Side-chain preferences of a nanobody against a Streptomyces peptidase inhibitor

The surface covered by the nanobody was a patch of strands and adjoining loops on its target, a peptidase inhibitor from Streptomyces. It presented cysteines, aromatic side chains and exposed backbone, including the end of the chain.

Target sequence: MRMRLFALLGATLIATLPLTTQTASAATRCASGKICTWQKADFGGTKHTYGKDNGCYPRSGRSVSNQSGKLITVYKDASCYGSHFDIKPGHYSDKTPWPVKSMAVWG

Starting nanobody sequence: QVQLQESGGGLVQAGGSLRLSCVASGRSISTNFMVWFRQAPGKERKFVAAIQRGTTNYAESVKGRFTISRDNAKNTVHLQMNSLKPEDTAVYYCHSMDFKYREEYWGKGTQVTVSS

Here is the predicted structure of the unmutated complex.
């Protein structure tokens, strides 16, 4: 698992350039306050964007970005059970060790 | 601090019914993710049913026979178990995930034995 923080610029620059390097693509971007999952590793395939309400949710993916400001836990099995690991606020996993089937969002 | 106590288990003949209760003390469980698990001798603990707010989920093996519900006024979760089968024999555990305090709690379990 690799962890990356988005390199944030001063507020003014984000409004104009996206960001840091050109190589930070919109496909890997997950908006502030959101949690994003992708069907494939390396932020590929179908993307889903979720809010930050606390709870256990049926969410799928092989890469995940946590920009919610909250701790999340991703699980191998449905209903927040089974093998799992945490993704801290501002962090991401470019390839989960198994397909994610559920996610807990902690307050 | 939350403590969970299950009750309502016992010996019942196949085709019968039981109603399990999980009473929580300490804090409200109204916004928690509440789950019933069961564990047969020599087996891994298995998911049975879950409730979060008004949404419920069931293991395929119990759909149509078991119903999970919550009584927020009594800080209690129930599992109504109908059409019981010998395969339902297990210790049933109540589990709570409290997202506000980032805590998980397990009850001590209640035995359900279904005889043929």
């Amino acid at each position: 698992m690799r962890m990356r923080l988005f390199a944030l610029l001063g507020a003014t620059l984000i409004a104009t350039l996206p960001l840091t390097t050109q190589t930070a693509s919109a496909a890997t971007r997950c908006a502030s306050g959101k949690i994003c999952t992708w069907q494939k590793a390396d932020f590929g395939g179908t993307k889903h964007t979720y809010g930050k309400d606390n709870g256990c949710y049926p969410r799928s993916g092989r890469s995940v970005s946590n920009q919610s400001g909250k701790l999340i836990t991703v699980y191998k099995d449905a209903s927040c059970y089974g093998s799992h690991f945490d993704i801290k606020p501002g962090h991401y996993s470019d390839k989960t060790p198994w397909p994610v089937k559920s996610m807990a969002v902690w307050g | 601090q939350v403590q969970l106590q299950e009750s309502g288990g016992g010996l019942v003949q196949a085709g019968g019914s039981l109603r399990l209760s999980c009473v929580a003390s300490g804090r409200s469980i109204s916004t928690n993710f509440m789950v019933w698990f069961r564990q047969a001798p020599g087996k891994e603990r298995k998911f049975v049913a879950a409730i979060q707010r008004g949404t419920t989920n069931y293991a395929e093996s119990v759909k149509g026979r078991f119903t999970i519900s919550r009584d927020n006024a009594k800080n209690t979760v129930h599992l109504q178990m109908n059409s019981l089968k010998p395969e339902d024999t297990a210790v049933y555990y109540c589990h709570s995930m409290d997202f506000k305090y980032r805590e998980e709690y397990w009850g001590k379990g209640t035995q359900v034995t279904v005889s043929s």

Residues are numbered sequentially along each chain, not by an antibody scheme. At the outset, the binder's framework met target Ser79 and Tyr81, CDR1 and CDR2 lay near target Cys56, and CDR3 gathered around target Trp106. All structures and outcomes described here were predicted by a structural model and remain unverified by experiment. Each design was made from, and compared with, the best one so far, termed the parent.

1. Predicted affinity for the design combining Arg102→Phe, Glu103→Ile and Glu104→Phe went down sharply. In the parent, CDR3 Arg102 rested against target Leu71 and Trp106, while the glutamates only grazed Trp106. With these charged residues made hydrophobic, no reliable binding pose emerged, and the loss could not be assigned to any one edit.

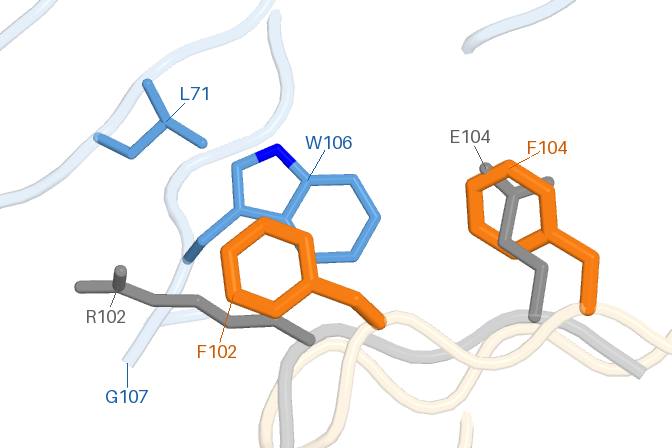
Arg102→Phe and Glu104→Phe beside target Leu71, Trp106 and Gly107, with old side chains gray, new ones orange and target residues blue. These views use one predicted model apiece and draw its polar contacts as dashes; the text counts only contacts that most of the models share.

2. Introducing Gln52→Phe, Asp98→Phe and Lys100→Gly lowered predicted binding. Gln52 of CDR2 had packed against target Gly55 and hydrogen-bonded to the backbone of Cys56; phenylalanine kept only the packing. CDR3 positions 98 and 100 made marginal contact before and after. The lost bond was a plausible cause, although this design did not isolate it.

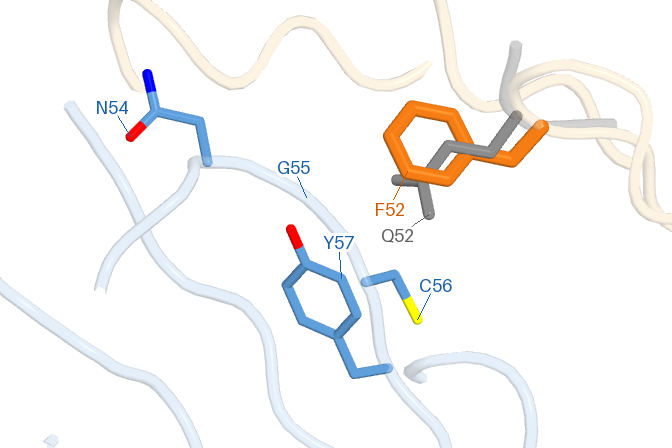
Gln52→Phe beside target Asn54, Gly55, Cys56 and Tyr57.

3. When Met97→Lys was put into the binder, modelled affinity rose, and this design became the parent. Methionine at this CDR3 position had lain against target Cys80 and Trp106. Lysine, a long hydrocarbon chain tipped with an amine, preserved that packing and added a hydrogen bond to the Cys80 backbone, which probably explained its advantage in this setting.

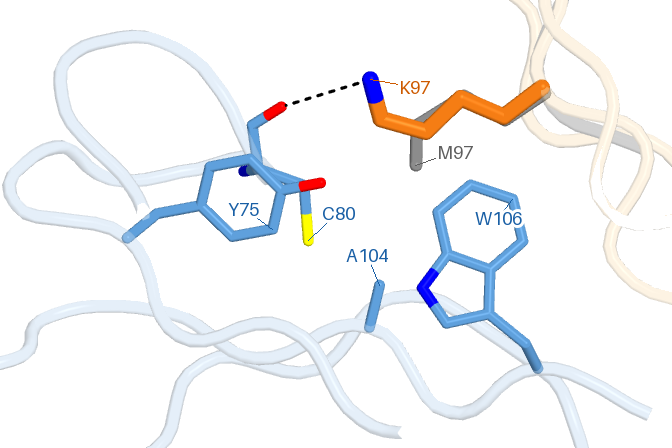
Met97→Lys among target Tyr75, Cys80, Ala104 and Trp106.

4. Predicted affinity for the design with Asn57→Leu, Asp98→Glu and Glu104→Lys went down. Binder position 57 lost its light contact with target Ser79, while position 98 still skimmed Trp106. Glu104 had packed against Trp106 in the parent, but lysine there made no lasting contact, and binder Lys97 also left the ring. A new salt bridge between binder Arg102 and target Asp86 apparently did not compensate for uncovering the tryptophan.

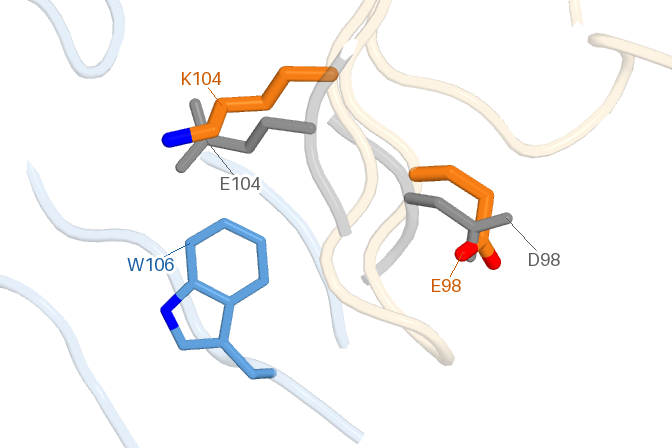
Glu104→Lys and Asp98→Glu around target Trp106.

5. Introducing Phe33→Gln left predicted binding about the same, and the parent was retained. The CDR1 phenylalanine had rested on target Cys56 and Ser79. Glutamine still met Cys56 and formed a hydrogen bond to the Ser79 backbone, suggesting a roughly even exchange of nonpolar contact for polar contact.

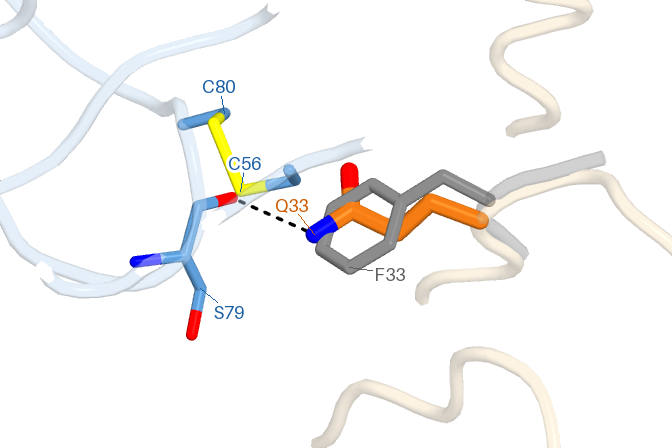
Phe33→Gln beside target Cys56, Ser79 and Cys80.

6. When Lys97→Gly was put into the binder, computed affinity fell steeply. Lacking a side chain, glycine gave up both the bond to target Cys80 and the packing against Cys80 and Trp106. Binder Glu104 also lost its hold on Trp106. The position appeared to need a side chain long enough to reach these residues.

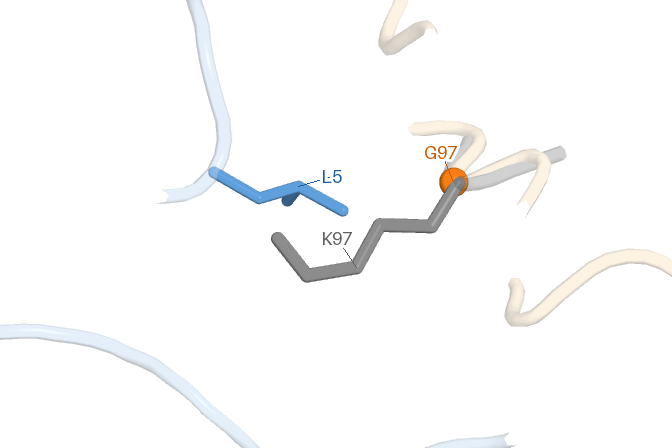
Lys97→Gly, with the parent superimposed on the new pose and target Leu5 drawn.

7. Predicted affinity for the design with Gln52→Phe alone went down. The ring stayed against target Gly55 but lost glutamine's packing and hydrogen bond at Cys56. Elsewhere, binder Lys97 lost its bond to target Cys80, and binder Phe99 its contact with Ala104. This edit thus sufficed for a loss, probably because a phenyl ring cannot hydrogen-bond to exposed backbone as an amide does.

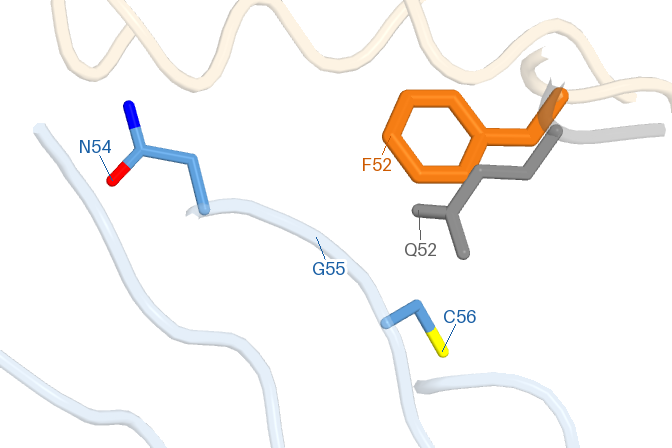
Gln52→Phe beside target Asn54, Gly55 and Cys56.

8. Introducing Arg53→Asn left modelled binding essentially intact, and the edit was not carried forward. Although CDR2 Arg53 had bonded to the backbone of target Asn54 in the starting design, it only brushed Asn54 and Tyr57 in the parent. Asparagine made no persistent contact, but there seemed to have been little to lose.

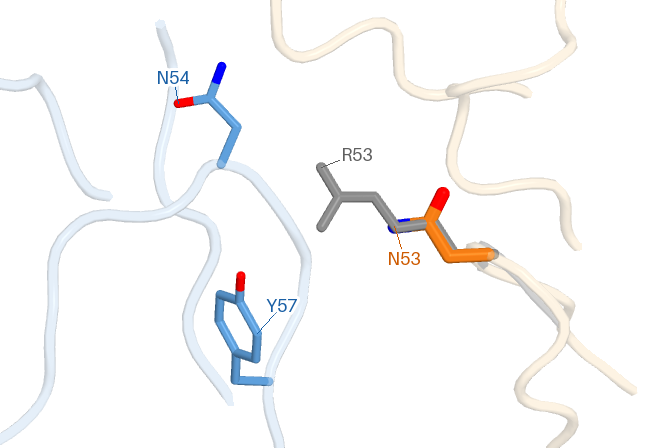
Arg53→Asn near target Asn54 and Tyr57.

9. When Arg53→Asn, Asp98→Gln and Glu103→Leu were put in together, predicted affinity held, and the parent was kept. None of these positions had more than glancing contact before or after. Binder Arg102 gained a hydrogen bond to target Thr73 and a salt bridge with Asp86, while binder Phe99 and Glu104 ceased to pack against Ala104 and Trp106, respectively. These shifts may have cancelled out.

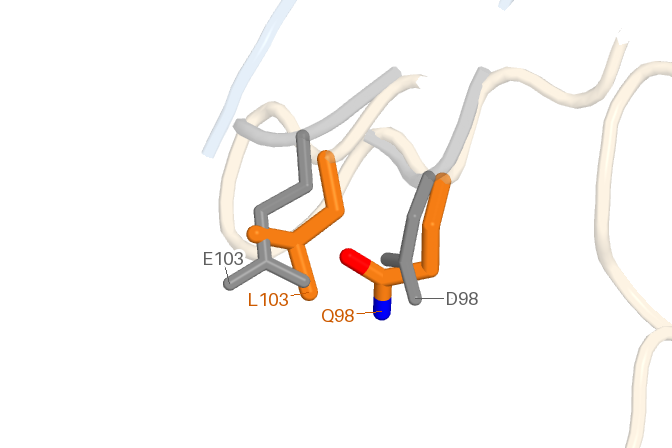
Asp98→Gln and Glu103→Leu, with no target residue near enough to be drawn.

10. Predicted affinity for the design with Arg53→Lys, Arg102→Glu and Glu104→Asn dropped greatly. The binder could no longer be placed on the target with confidence. In the parent, Arg102 had covered target Leu71 and Trp106, and Glu104 had also leaned on Trp106. Since position 53 had tolerated change, the CDR3 edits were the likelier cause. Glu102 might have been repelled by target Asp86, but it was not tested alone.

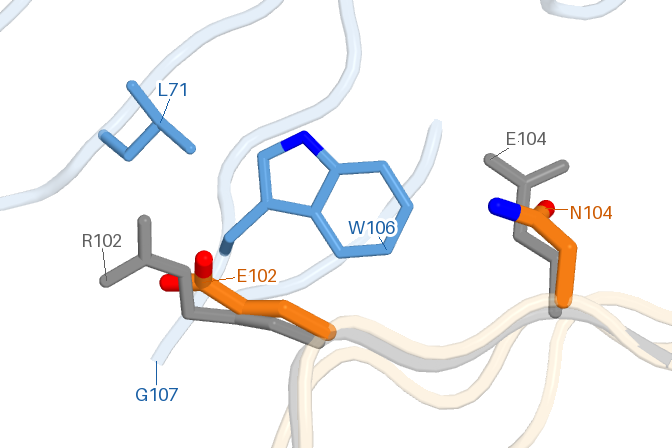
Arg102→Glu and Glu104→Asn, overlaid on the parent's pose, beside target Leu71, Trp106 and Gly107.

11. Introducing Phe33→Gln, Arg53→Gly and Thr55→Asp raised predicted binding, and all three edits passed into the new parent. Gln33 again lay against target Cys56 and bonded to the Ser79 backbone, whereas neither Gly53 nor Asp55 in CDR2 made stable contact. Because Phe33→Gln alone had been neutral, the contacts did not explain the gain, which could be credited only to the combination.

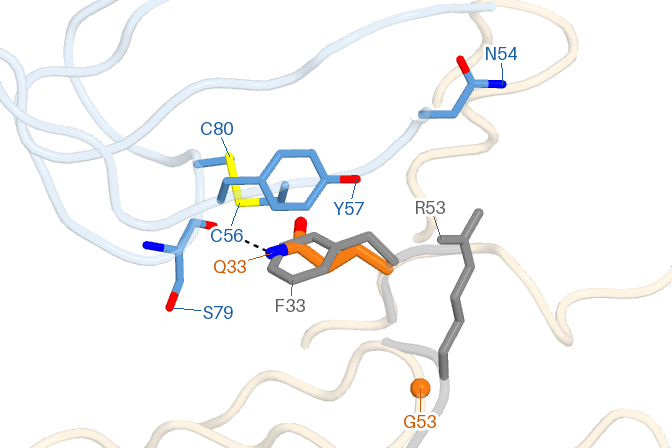
Phe33→Gln and Arg53→Gly with target Asn54, Cys56, Tyr57, Ser79 and Cys80.

12. When Phe99→Val was put into the binder, expected affinity fell sharply. Phe99 of CDR3 had nestled among target Asn54, Gly55, Cys56 and Trp106, with its backbone hydrogen-bonded to that of the terminal Gly107. Valine yielded no dependable pose, presumably because its short, branched side chain could not span the site occupied by the ring.

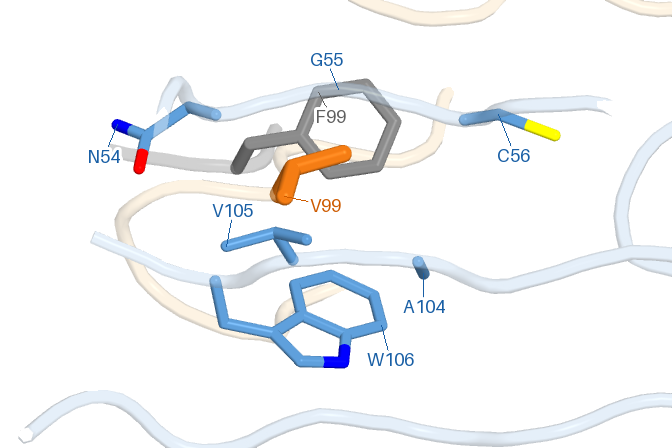
Phe99→Val, overlaid on the parent's pose, among target Asn54 to Cys56 and Ala104 to Trp106.

13. Predicted affinity for the Phe99→Tyr design went down. Tyrosine reproduced the packing and backbone bond of phenylalanine and also reached target Ala104, although binder Glu104 came away from Trp106. The contacts gave no clear reason for the decline; the added hydroxyl may have been costly to accommodate in a closely packed site.

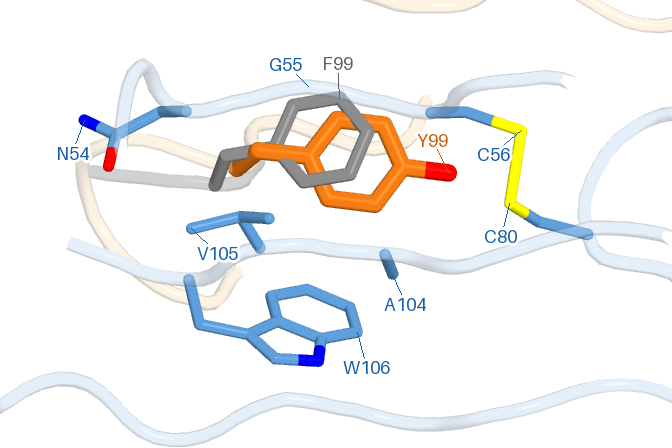
Phe99→Tyr among target Asn54 to Cys56, Cys80 and Ala104 to Trp106.

14. Introducing Phe99→Asp greatly lowered computed binding. As with valine, no trustworthy pose was found. Aspartate removed the ring that had bridged target Cys56 and Trp106, and its charge would probably have been unfavorable to bury there. The parent therefore kept Phe99.

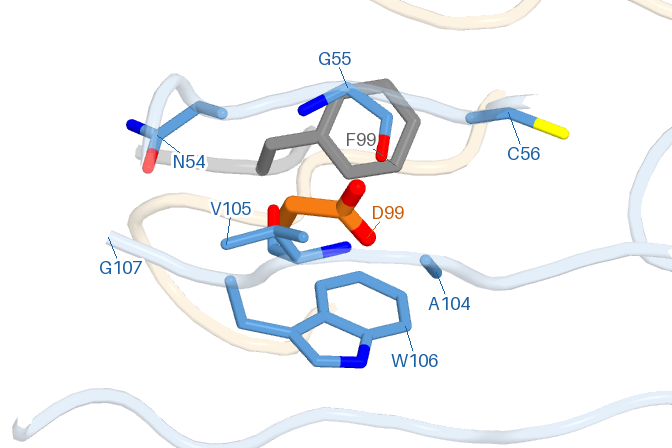
Phe99→Asp, overlaid on the parent's pose, among target Asn54 to Cys56 and Ala104 to Gly107.

15. When Lys97→Met was put into the binder, predicted affinity rose, and this reversion became the parent. Lys97 had still bonded to the backbone of target Cys80 and touched Trp106, but no longer packed against Cys80. Methionine gave up the bond and packed against both, while binder Glu104 lost its packing on Trp106. Set beside design 3, this suggested that the preferred residue depended on the intervening CDR1 and CDR2 edits, with lysine perhaps favored only while it supplied both the bond and the full packing.

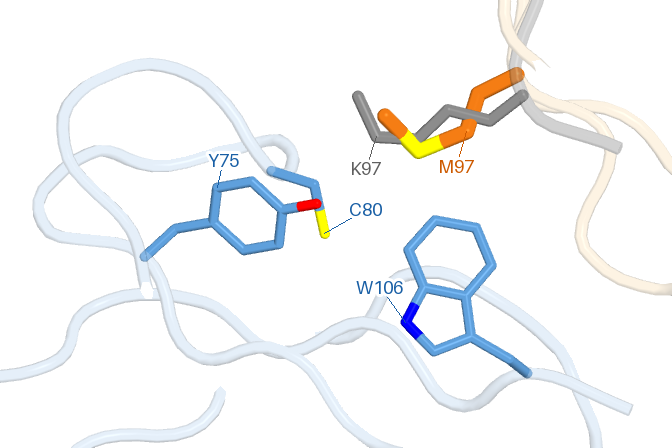
Lys97→Met among target Tyr75, Cys80 and Trp106.

16. Predicted affinity for the Gln33→Val design went down steeply, and the parent stood. Valine lost the hydrogen bond to target Ser79 and scarcely reached Cys56, while binder Gln52 slipped off target Gly55. Phenylalanine had served about as well as glutamine without that bond, so insufficient reach was a likelier explanation than lost polarity alone.

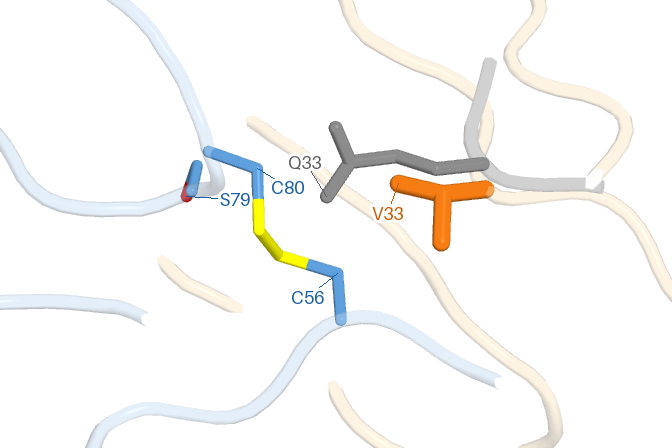
Gln33→Val beside target Cys56, Ser79 and Cys80.

Design 15 was the best overall, differing from the start only by Phe33→Gln, Arg53→Gly and Thr55→Asp. It was predicted to bind far better than the starting nanobody. Its confidently modelled interface included a hydrogen bond from binder Asn57 to target Ser79 and the salt bridge from binder Arg102 to target Asp86.

Final nanobody sequence: QVQLQESGGGLVQAGGSLRLSCVASGRSISTNQMVWFRQAPGKERKFVAAIQGGDTNYAESVKGRFTISRDNAKNTVHLQMNSLKPEDTAVYYCHSMDFKYREEYWGKGTQVTVSS

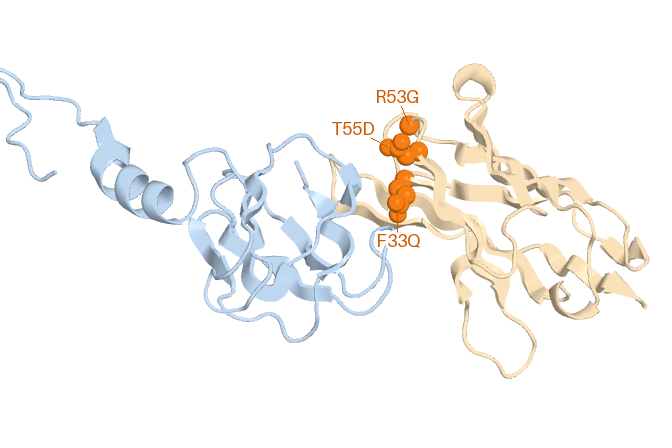
The whole final complex, with the target pale blue, the binder pale orange and side chains that differ from the start as orange spheres.

Taken together, the predictions favored a binder that packed around target Cys56, Cys80 and Trp106 while hydrogen-bonding to nearby backbone. In the binder, they favored phenylalanine at 99, a glutamine at 52 to bond with Cys56, and a side chain at 33 able to reach both Cys56 and Ser79, as glutamine and phenylalanine did. Position 97 called for a long, flexible residue, methionine in the final context. Arg102 against target Leu71 and Trp106 appeared worth keeping, although it was altered only alongside other residues, and the framework contacts of Phe37, Arg45 and Phe47 went untested. The predictions disfavored valine at 33, phenylalanine at 52, glycine at 97, joint replacement of residues 102 and 104, and valine, aspartate or, less severely, tyrosine at 99.